Client: My target is the cytotoxic translational repressor of a toxin-antitoxin stability system from Mesorhizobium ephedrae: MKEIAYSKAALKALMRMPANTAALIRSKIEQYAREPETLANNVKTLAGMDGVLRLRVGDWRVVFTETGDVVAIIRVAPRGGAYE

My starting binder is this nanobody: QVQLQESGGGLVQPGGSLRLSCAASGSTSTIDIMGWYRQAPGKQRELVAAILTAGTTVYADSVKGRFTISRDNAKNTVYLQMNSLKPEDTAVYYCTALSFALAALYWGQGTQVTVSS

The predicted pose of the binder on its target:
């Protein structure tokens, strides 16, 4: 499984949401890092942002990049923003 | 399964400093993020600062440049150095620990910080 790293913005968001929501988001990030094919329908490349992906988790969107051994979480945001 | 014990609160004059400490015990290997919230009278709790096990830190805008969060991994202890304190920093400060595996945010009992001339 790839290493998961969090930006400051992602960390702030995770601390401000309910703990069960943060845990669900983390569990889906871990699922992607282990078995990305199981979440293929929930992942898109963001238009105009080469190398940047979005993972859908319920009402939340996880914006991330992926290189070598690392899944880098850039932002965690509610649906309805620029990260649809 | 995680217990948090704060210390270091008190009364200080404006412009002064305090250092808060929080020791974690119990299932400390499950802790992913530690941090501090505060609650002033009549206000909602707000995140003050947080630190990830790997060292990434975040601060509320109102405290950036004045407060510093740090961690002693060997002691499972986090610290909040509070400099240039203002009356609006007056609050009960709560140590917190977030565990993704347990889907829980743990809270300490709180320590009072009062900034008054």
């Amino acid at each position: 499984m790839k290493e998961i790293a969090y930006s400051k913005a992602a960390l702030k968001a995770l601390m401000r949401m309910p703990a069960n929501t943060a845990a669900l988001i983390r569990s889906k990030i871990e699922q992607y890092a282990r078995e990305p094919e199981t979440l293929a329908n929930n992942v898109k490349t963001l238009a105009g942002m080469d190398g940047v992906l979005r993972l859908r988790v319920g009402d939340w969107r996880v914006v991330f990049t992926e290189t070598g051994d690392v899944v880098a979480i850039i932002r965690v945001a509610p649906r309805g923003g620029a990260y649809e | 399964q995680v217990q948090l014990q704060e210390s270091g609160g008190g009364l200080v004059q404006p412009g002064g400093s305090l250092r808060l400490s929080c020791a974690a015990s119990g299932s400390t290997s499950t802790i992913d993020i530690m941090g501090w919230y505060r609650q002033a009278p009549g206000k909602q709790r707000e995140l003050v600062a947080a630190i990830l096990t790997a060292g990434t830190t975040v601060y509320a805008d109102s405290v950036k440049g004045r407060f510093t969060i740090s961690r002693d991994n060997a002691k499972n202890t986090v610290y909040l150095q509070m400099n240039s304190l203002k009356p609006e920093d007056t609050a009960v400060y709560y140590c917190t620990a977030l565990s993704f595996a347990l889907a829980a945010l743990y809270w300490g009992q709180g320590t009072q910080v009062t900034v008054s001339s």

How does it sit?

Consultant: Every structure and outcome here is computed, not measured in an assay. With each chain numbered sequentially, the binder covers a largely helical surface around target Met15. Binder Ile33, Leu47, Ala50 and Leu98 surround that methionine, and framework Tyr37 hydrogen-bonds to its backbone. CDR2 lies along target Tyr6, Leu11 and Lys12, while CDR3 reaches target Ala19, Ala22 and Arg26.

Client: Leu105 in CDR3 grazes target Met15 and Ala19. Does Leu105Ile damage the interface?

Consultant: Yes, predicted binding suffers, and no reliable pose emerges. Isoleucine is just as greasy but branches nearer the backbone, so shape may matter, though such light contacts don't explain the loss.

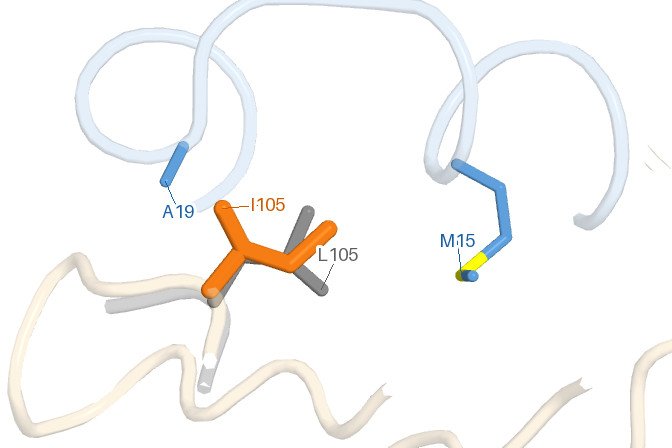
Leu105Ile beside target Met15 and Ala19, with the old side chain gray, the new one orange and target residues blue. Each close-up shows one of several predicted models, with close polar atoms joined by dashes; the discussion ignores those that don't recur across predictions.

Client: Phe100 in CDR3 rests against target Ala22 and Arg26. How does Phe100Glu compare with the running best in affinity?

Consultant: It is predicted to fall short, and its placement is uncertain. Glutamate could in principle pair with the arginine, but that apparently cannot replace the ring's broad nonpolar face.

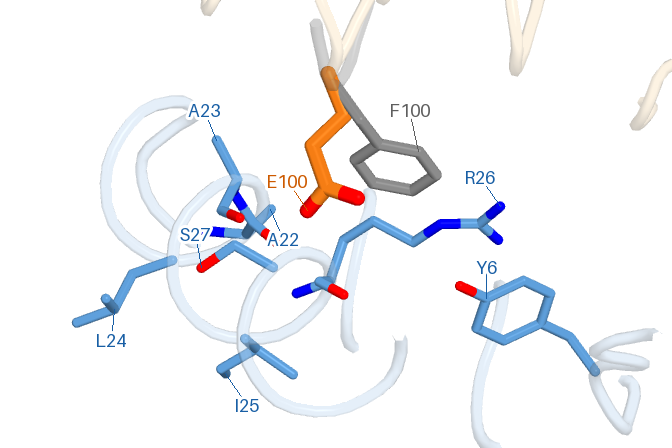
Phe100Glu laid onto the earlier pose, near target Ala22, Ala23 and Arg26.

Client: Ala103 in CDR3 brushes target Ala19, Asn20 and Ala23. How does Ala103Gly fare?

Consultant: It fares worse in the prediction, with no dependable pose. Glycine removes a methyl group and frees the backbone, which may loosen the loop.

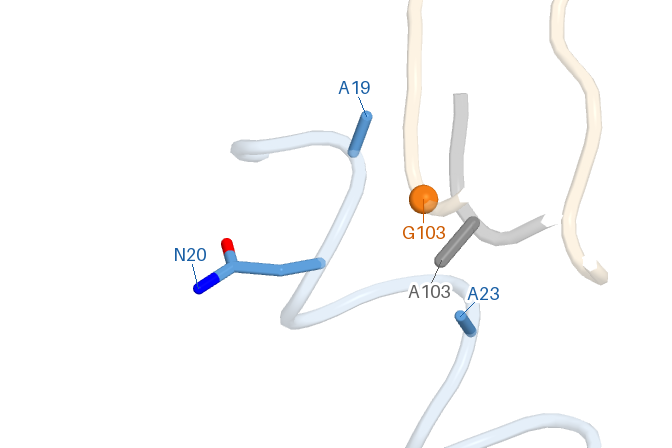
Ala103Gly with target Ala19, Asn20 and Ala23.

Client: Leu98 in CDR3 lies against target Met15 and Ala19. Is binding enhanced by Leu98Asn?

Consultant: No, predicted binding is diminished, and the complex is unresolved. A polar amide probably gives up water here without finding a hydrogen-bond partner in either side chain.

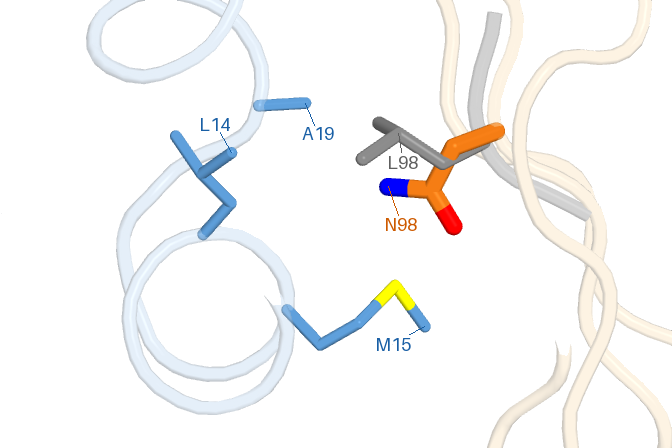
Leu98Asn overlaid on the earlier pose, beside target Leu14, Met15 and Ala19.

Client: Ala50 in CDR2 contacts target Met15. Is Ala50Ser beneficial, detrimental or neutral?

Consultant: Detrimental, as modelled. The design has no trustworthy placement, perhaps because even a small hydroxyl is unwelcome in the nonpolar lining around the methionine.

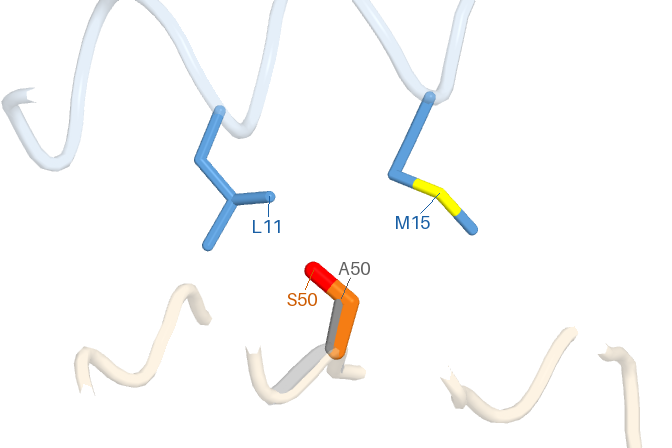
Ala50Ser laid onto the earlier pose, with target Leu11 and Met15.

Client: Back at binder Leu105, on the fringe of target Met15 and Ala19, does Leu105Asp improve or worsen binding?

Consultant: It worsens predicted binding and leaves the pose in doubt. A charge may be costly beside this greasy patch, but isoleucine also loses, so charge cannot be the whole explanation.

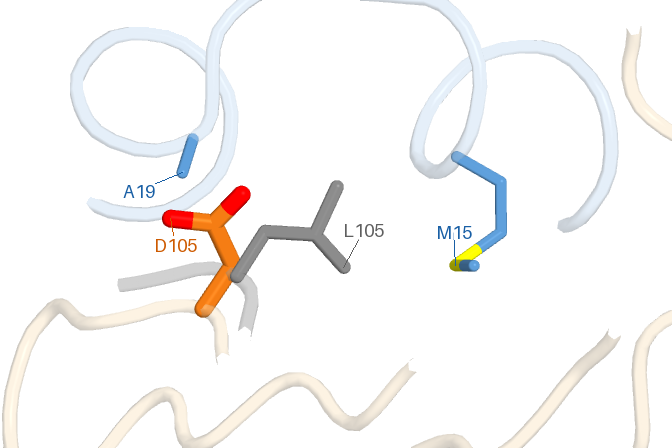
Leu105Asp superimposed on the earlier pose, near target Met15 and Ala19.

Client: Does Phe100Val, replacing the binder's ring against target Ala22 and Arg26, damage the interface?

Consultant: Yes, binding is expected to suffer. No clear pose forms. Valine is nonpolar but short, and probably cannot span the surface that the ring covers.

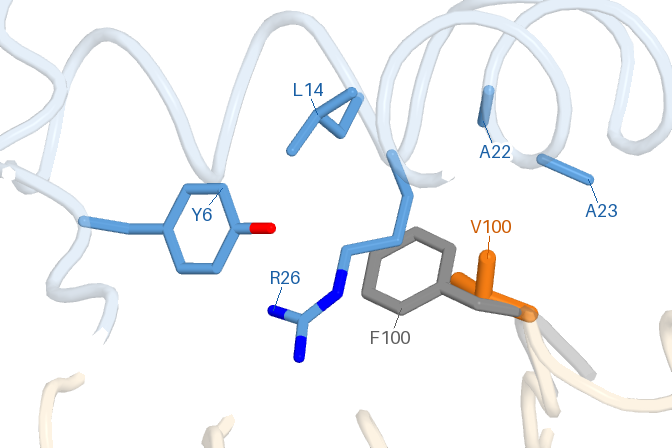
Phe100Val set on the earlier pose, near target Leu14, Ala22 and Arg26.

Client: How does Leu105Pro, at the binder's light contact with target Met15 and Ala19, compare with the running best?

Consultant: It falls short in predicted affinity and cannot be placed reliably. Proline restricts the backbone and removes its amide hydrogen, which could distort the end of CDR3.

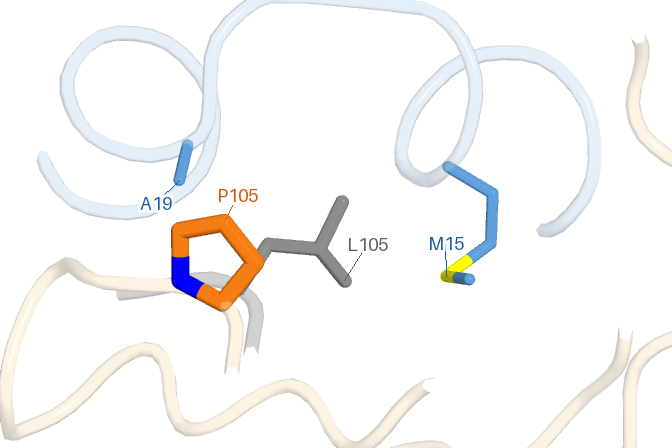
Leu105Pro laid onto the earlier pose, beside target Met15 and Ala19.

Client: Leu52 in CDR2 leans on target Tyr6 and Leu11. How does Leu52Asn fare?

Consultant: It fares far better in the prediction and becomes the running best. Asn52 keeps the contact with target Leu11 and drops Tyr6, while binder Thr56 now meets Leu11 too. A compact polar side chain may let CDR2 settle closer to the helix, though the contacts only partly explain so large a gain.

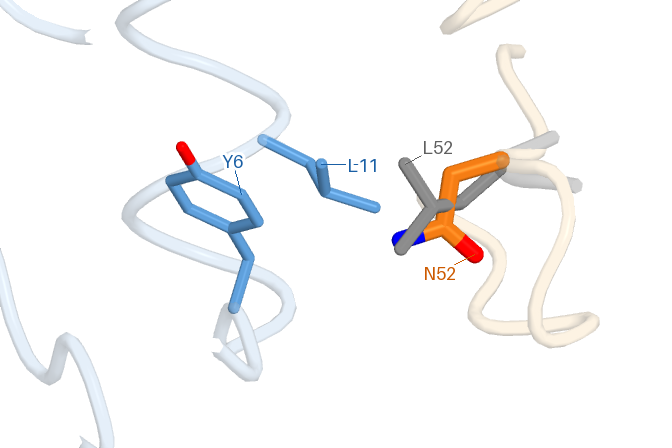
Leu52Asn with target Tyr6 and Leu11.

Client: With that carried forward, binder Asn52 touches target Leu11. Is binding enhanced by Asn52Phe?

Consultant: No, predicted binding is greatly diminished, with no credible pose. The neighbouring leucine might seem to invite a ring, but its bulk probably crowds the loop.

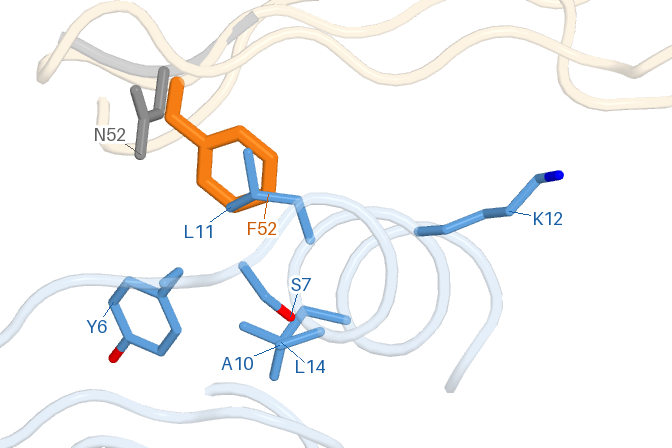
Asn52Phe overlaid on the earlier pose, near target Tyr6, Leu11 and Leu14.

Client: Binder Leu105 still skims target Met15 and Ala19. Which label fits Leu105Ser: beneficial, detrimental or neutral?

Consultant: Strongly detrimental in the prediction, and the placement is unclear. Since isoleucine, aspartate and proline also lose, leucine may be supporting the shape of CDR3 itself.

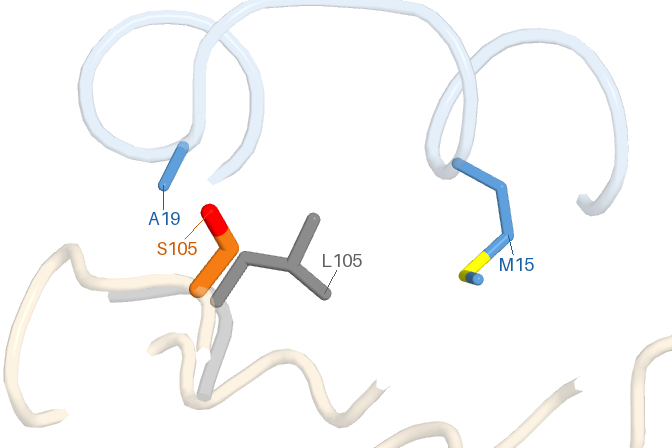
Leu105Ser beside target Met15 and Ala19.

Client: Binder Ala50 only just reaches target Met15 in the running best. Does Ala50Ser improve or worsen binding now?

Consultant: It worsens predicted binding sharply, again without a settled pose. Losing with either leucine or asparagine at binder position 52 suggests that the hydroxyl itself suits this spot poorly.

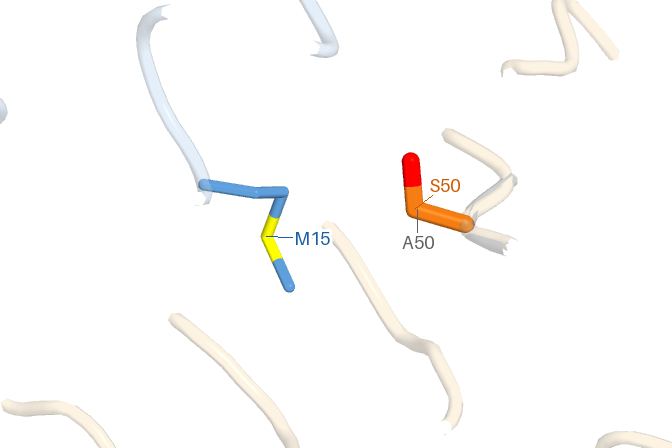
Ala50Ser superimposed on the earlier pose, next to target Met15.

Client: Binder Phe100 still covers target Ala22 and Arg26. Does Phe100Tyr damage the interface?

Consultant: Yes, predicted binding suffers badly, and no firm pose emerges. The ring survives, so the added hydroxyl presumably lacks room or a partner.

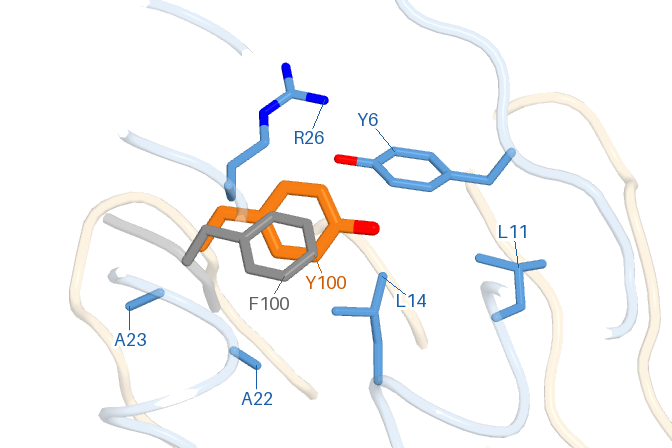
Phe100Tyr laid onto the earlier pose, among target Tyr6, Leu14, Ala22 and Arg26.

Client: How does Asn52Tyr, at the binder's contact with target Leu11, compare with the running best?

Consultant: It falls far short in predicted affinity, with an uncertain placement. Tyrosine's polar tip does not rescue a ring here, which supports the idea that space is limited.

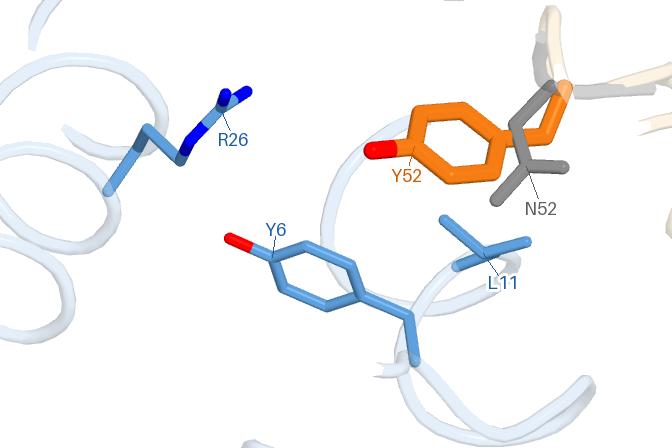
Asn52Tyr with target Tyr6, Leu11 and Arg26.

Client: How does Phe100Met fare, exchanging the binder's ring on target Ala22 and Arg26 for a flexible chain?

Consultant: It fares worse, as computed. Met100 touches target Leu14, Ala22, Ala23 and Arg26, and binder Asp32 gains a salt bridge to that arginine. These added contacts don't explain the loss; possibly a flexible chain fits less snugly than a flat ring.

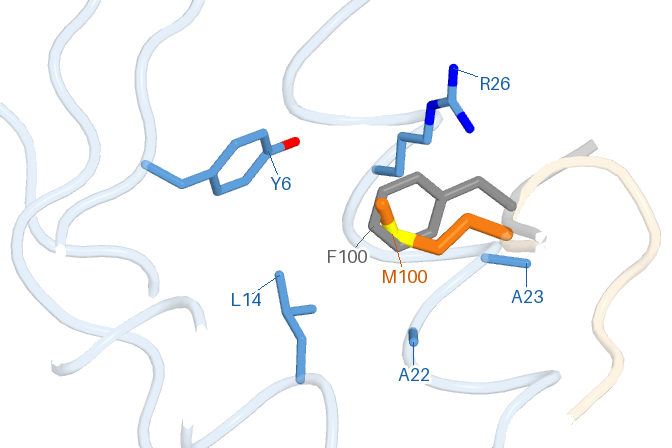
Phe100Met among target Leu14, Ala22, Ala23 and Arg26.

Client: Is binding enhanced by Phe100Leu, at that same contact with target Ala22 and Arg26?

Consultant: No, it is predicted to be much diminished, and the pose is undetermined. Being large and greasy seems insufficient without phenylalanine's reach and flatness.

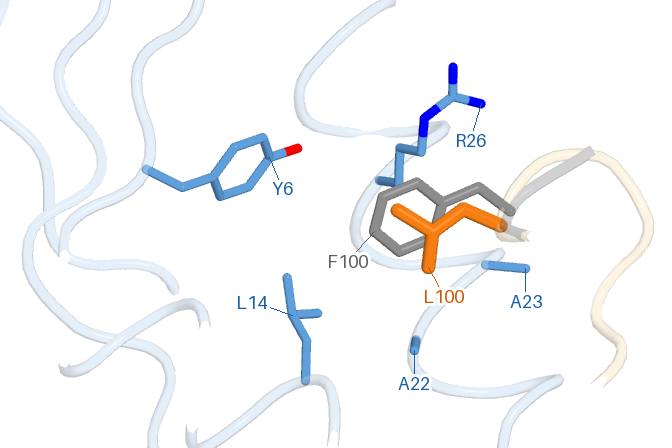
Phe100Leu near target Leu14, Ala22 and Arg26.

Client: Val58 in CDR2 sits against target Lys8 and Lys12 in the running best. Is Val58Thr beneficial, detrimental or neutral?

Consultant: Beneficial in the prediction, so it becomes the running best. Thr58 nestles against target Lys8, Leu11 and Lys12 and hydrogen-bonds to the Lys8 backbone. Threonine has nearly valine's shape, so it likely preserves the fit while adding a hydroxyl that has a partner.

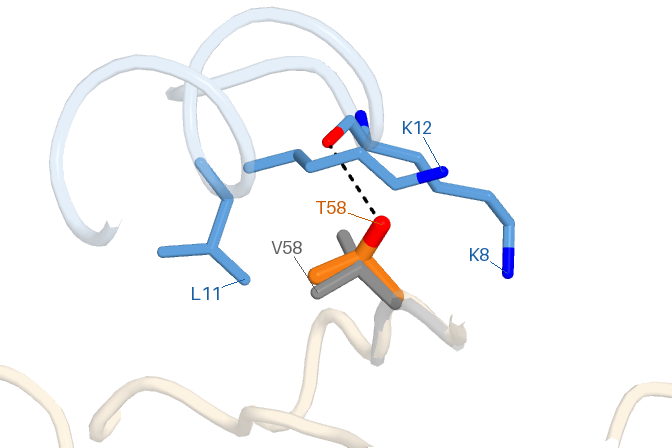
Val58Thr with target Lys8, Leu11 and Lys12.

Client: Which design is best overall?

Consultant: Leu52Asn+Val58Thr, which has a confidently modelled interface and is predicted to bind far better than the start: QVQLQESGGGLVQPGGSLRLSCAASGSTSTIDIMGWYRQAPGKQRELVAAINTAGTTTYADSVKGRFTISRDNAKNTVYLQMNSLKPEDTAVYYCTALSFALAALYWGQGTQVTVSS

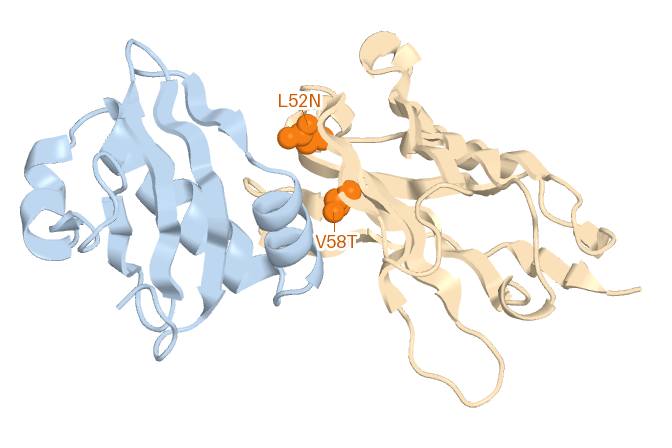
The whole final complex, target pale blue and binder pale orange, with the Leu52Asn+Val58Thr side chains as orange spheres.

Client: What does this target want from a binder?

Consultant: The predictions favor a nonpolar cradle for target Met15, built from binder Ile33, Leu47, Ala50 and Leu98, with Tyr37 bonding to the methionine's backbone. They disfavor the polar replacements tried at positions 50 and 98.

Along target Lys8, Leu11 and Lys12, they favor compact polar side chains in CDR2. Binder Asn52 and Thr56 meet Leu11, Thr57 and Thr58 hydrogen-bond to Lys8, and the Tyr59 backbone bonds to Lys12. Aromatic bulk at position 52 is best avoided.

In CDR3, they favor phenylalanine at position 100, against target Ala22, Ala23 and Arg26, over every alternative tried, even close relatives. They also favor keeping binder Ala103 and Leu105, since a residue that hardly meets the target can still be costly to replace.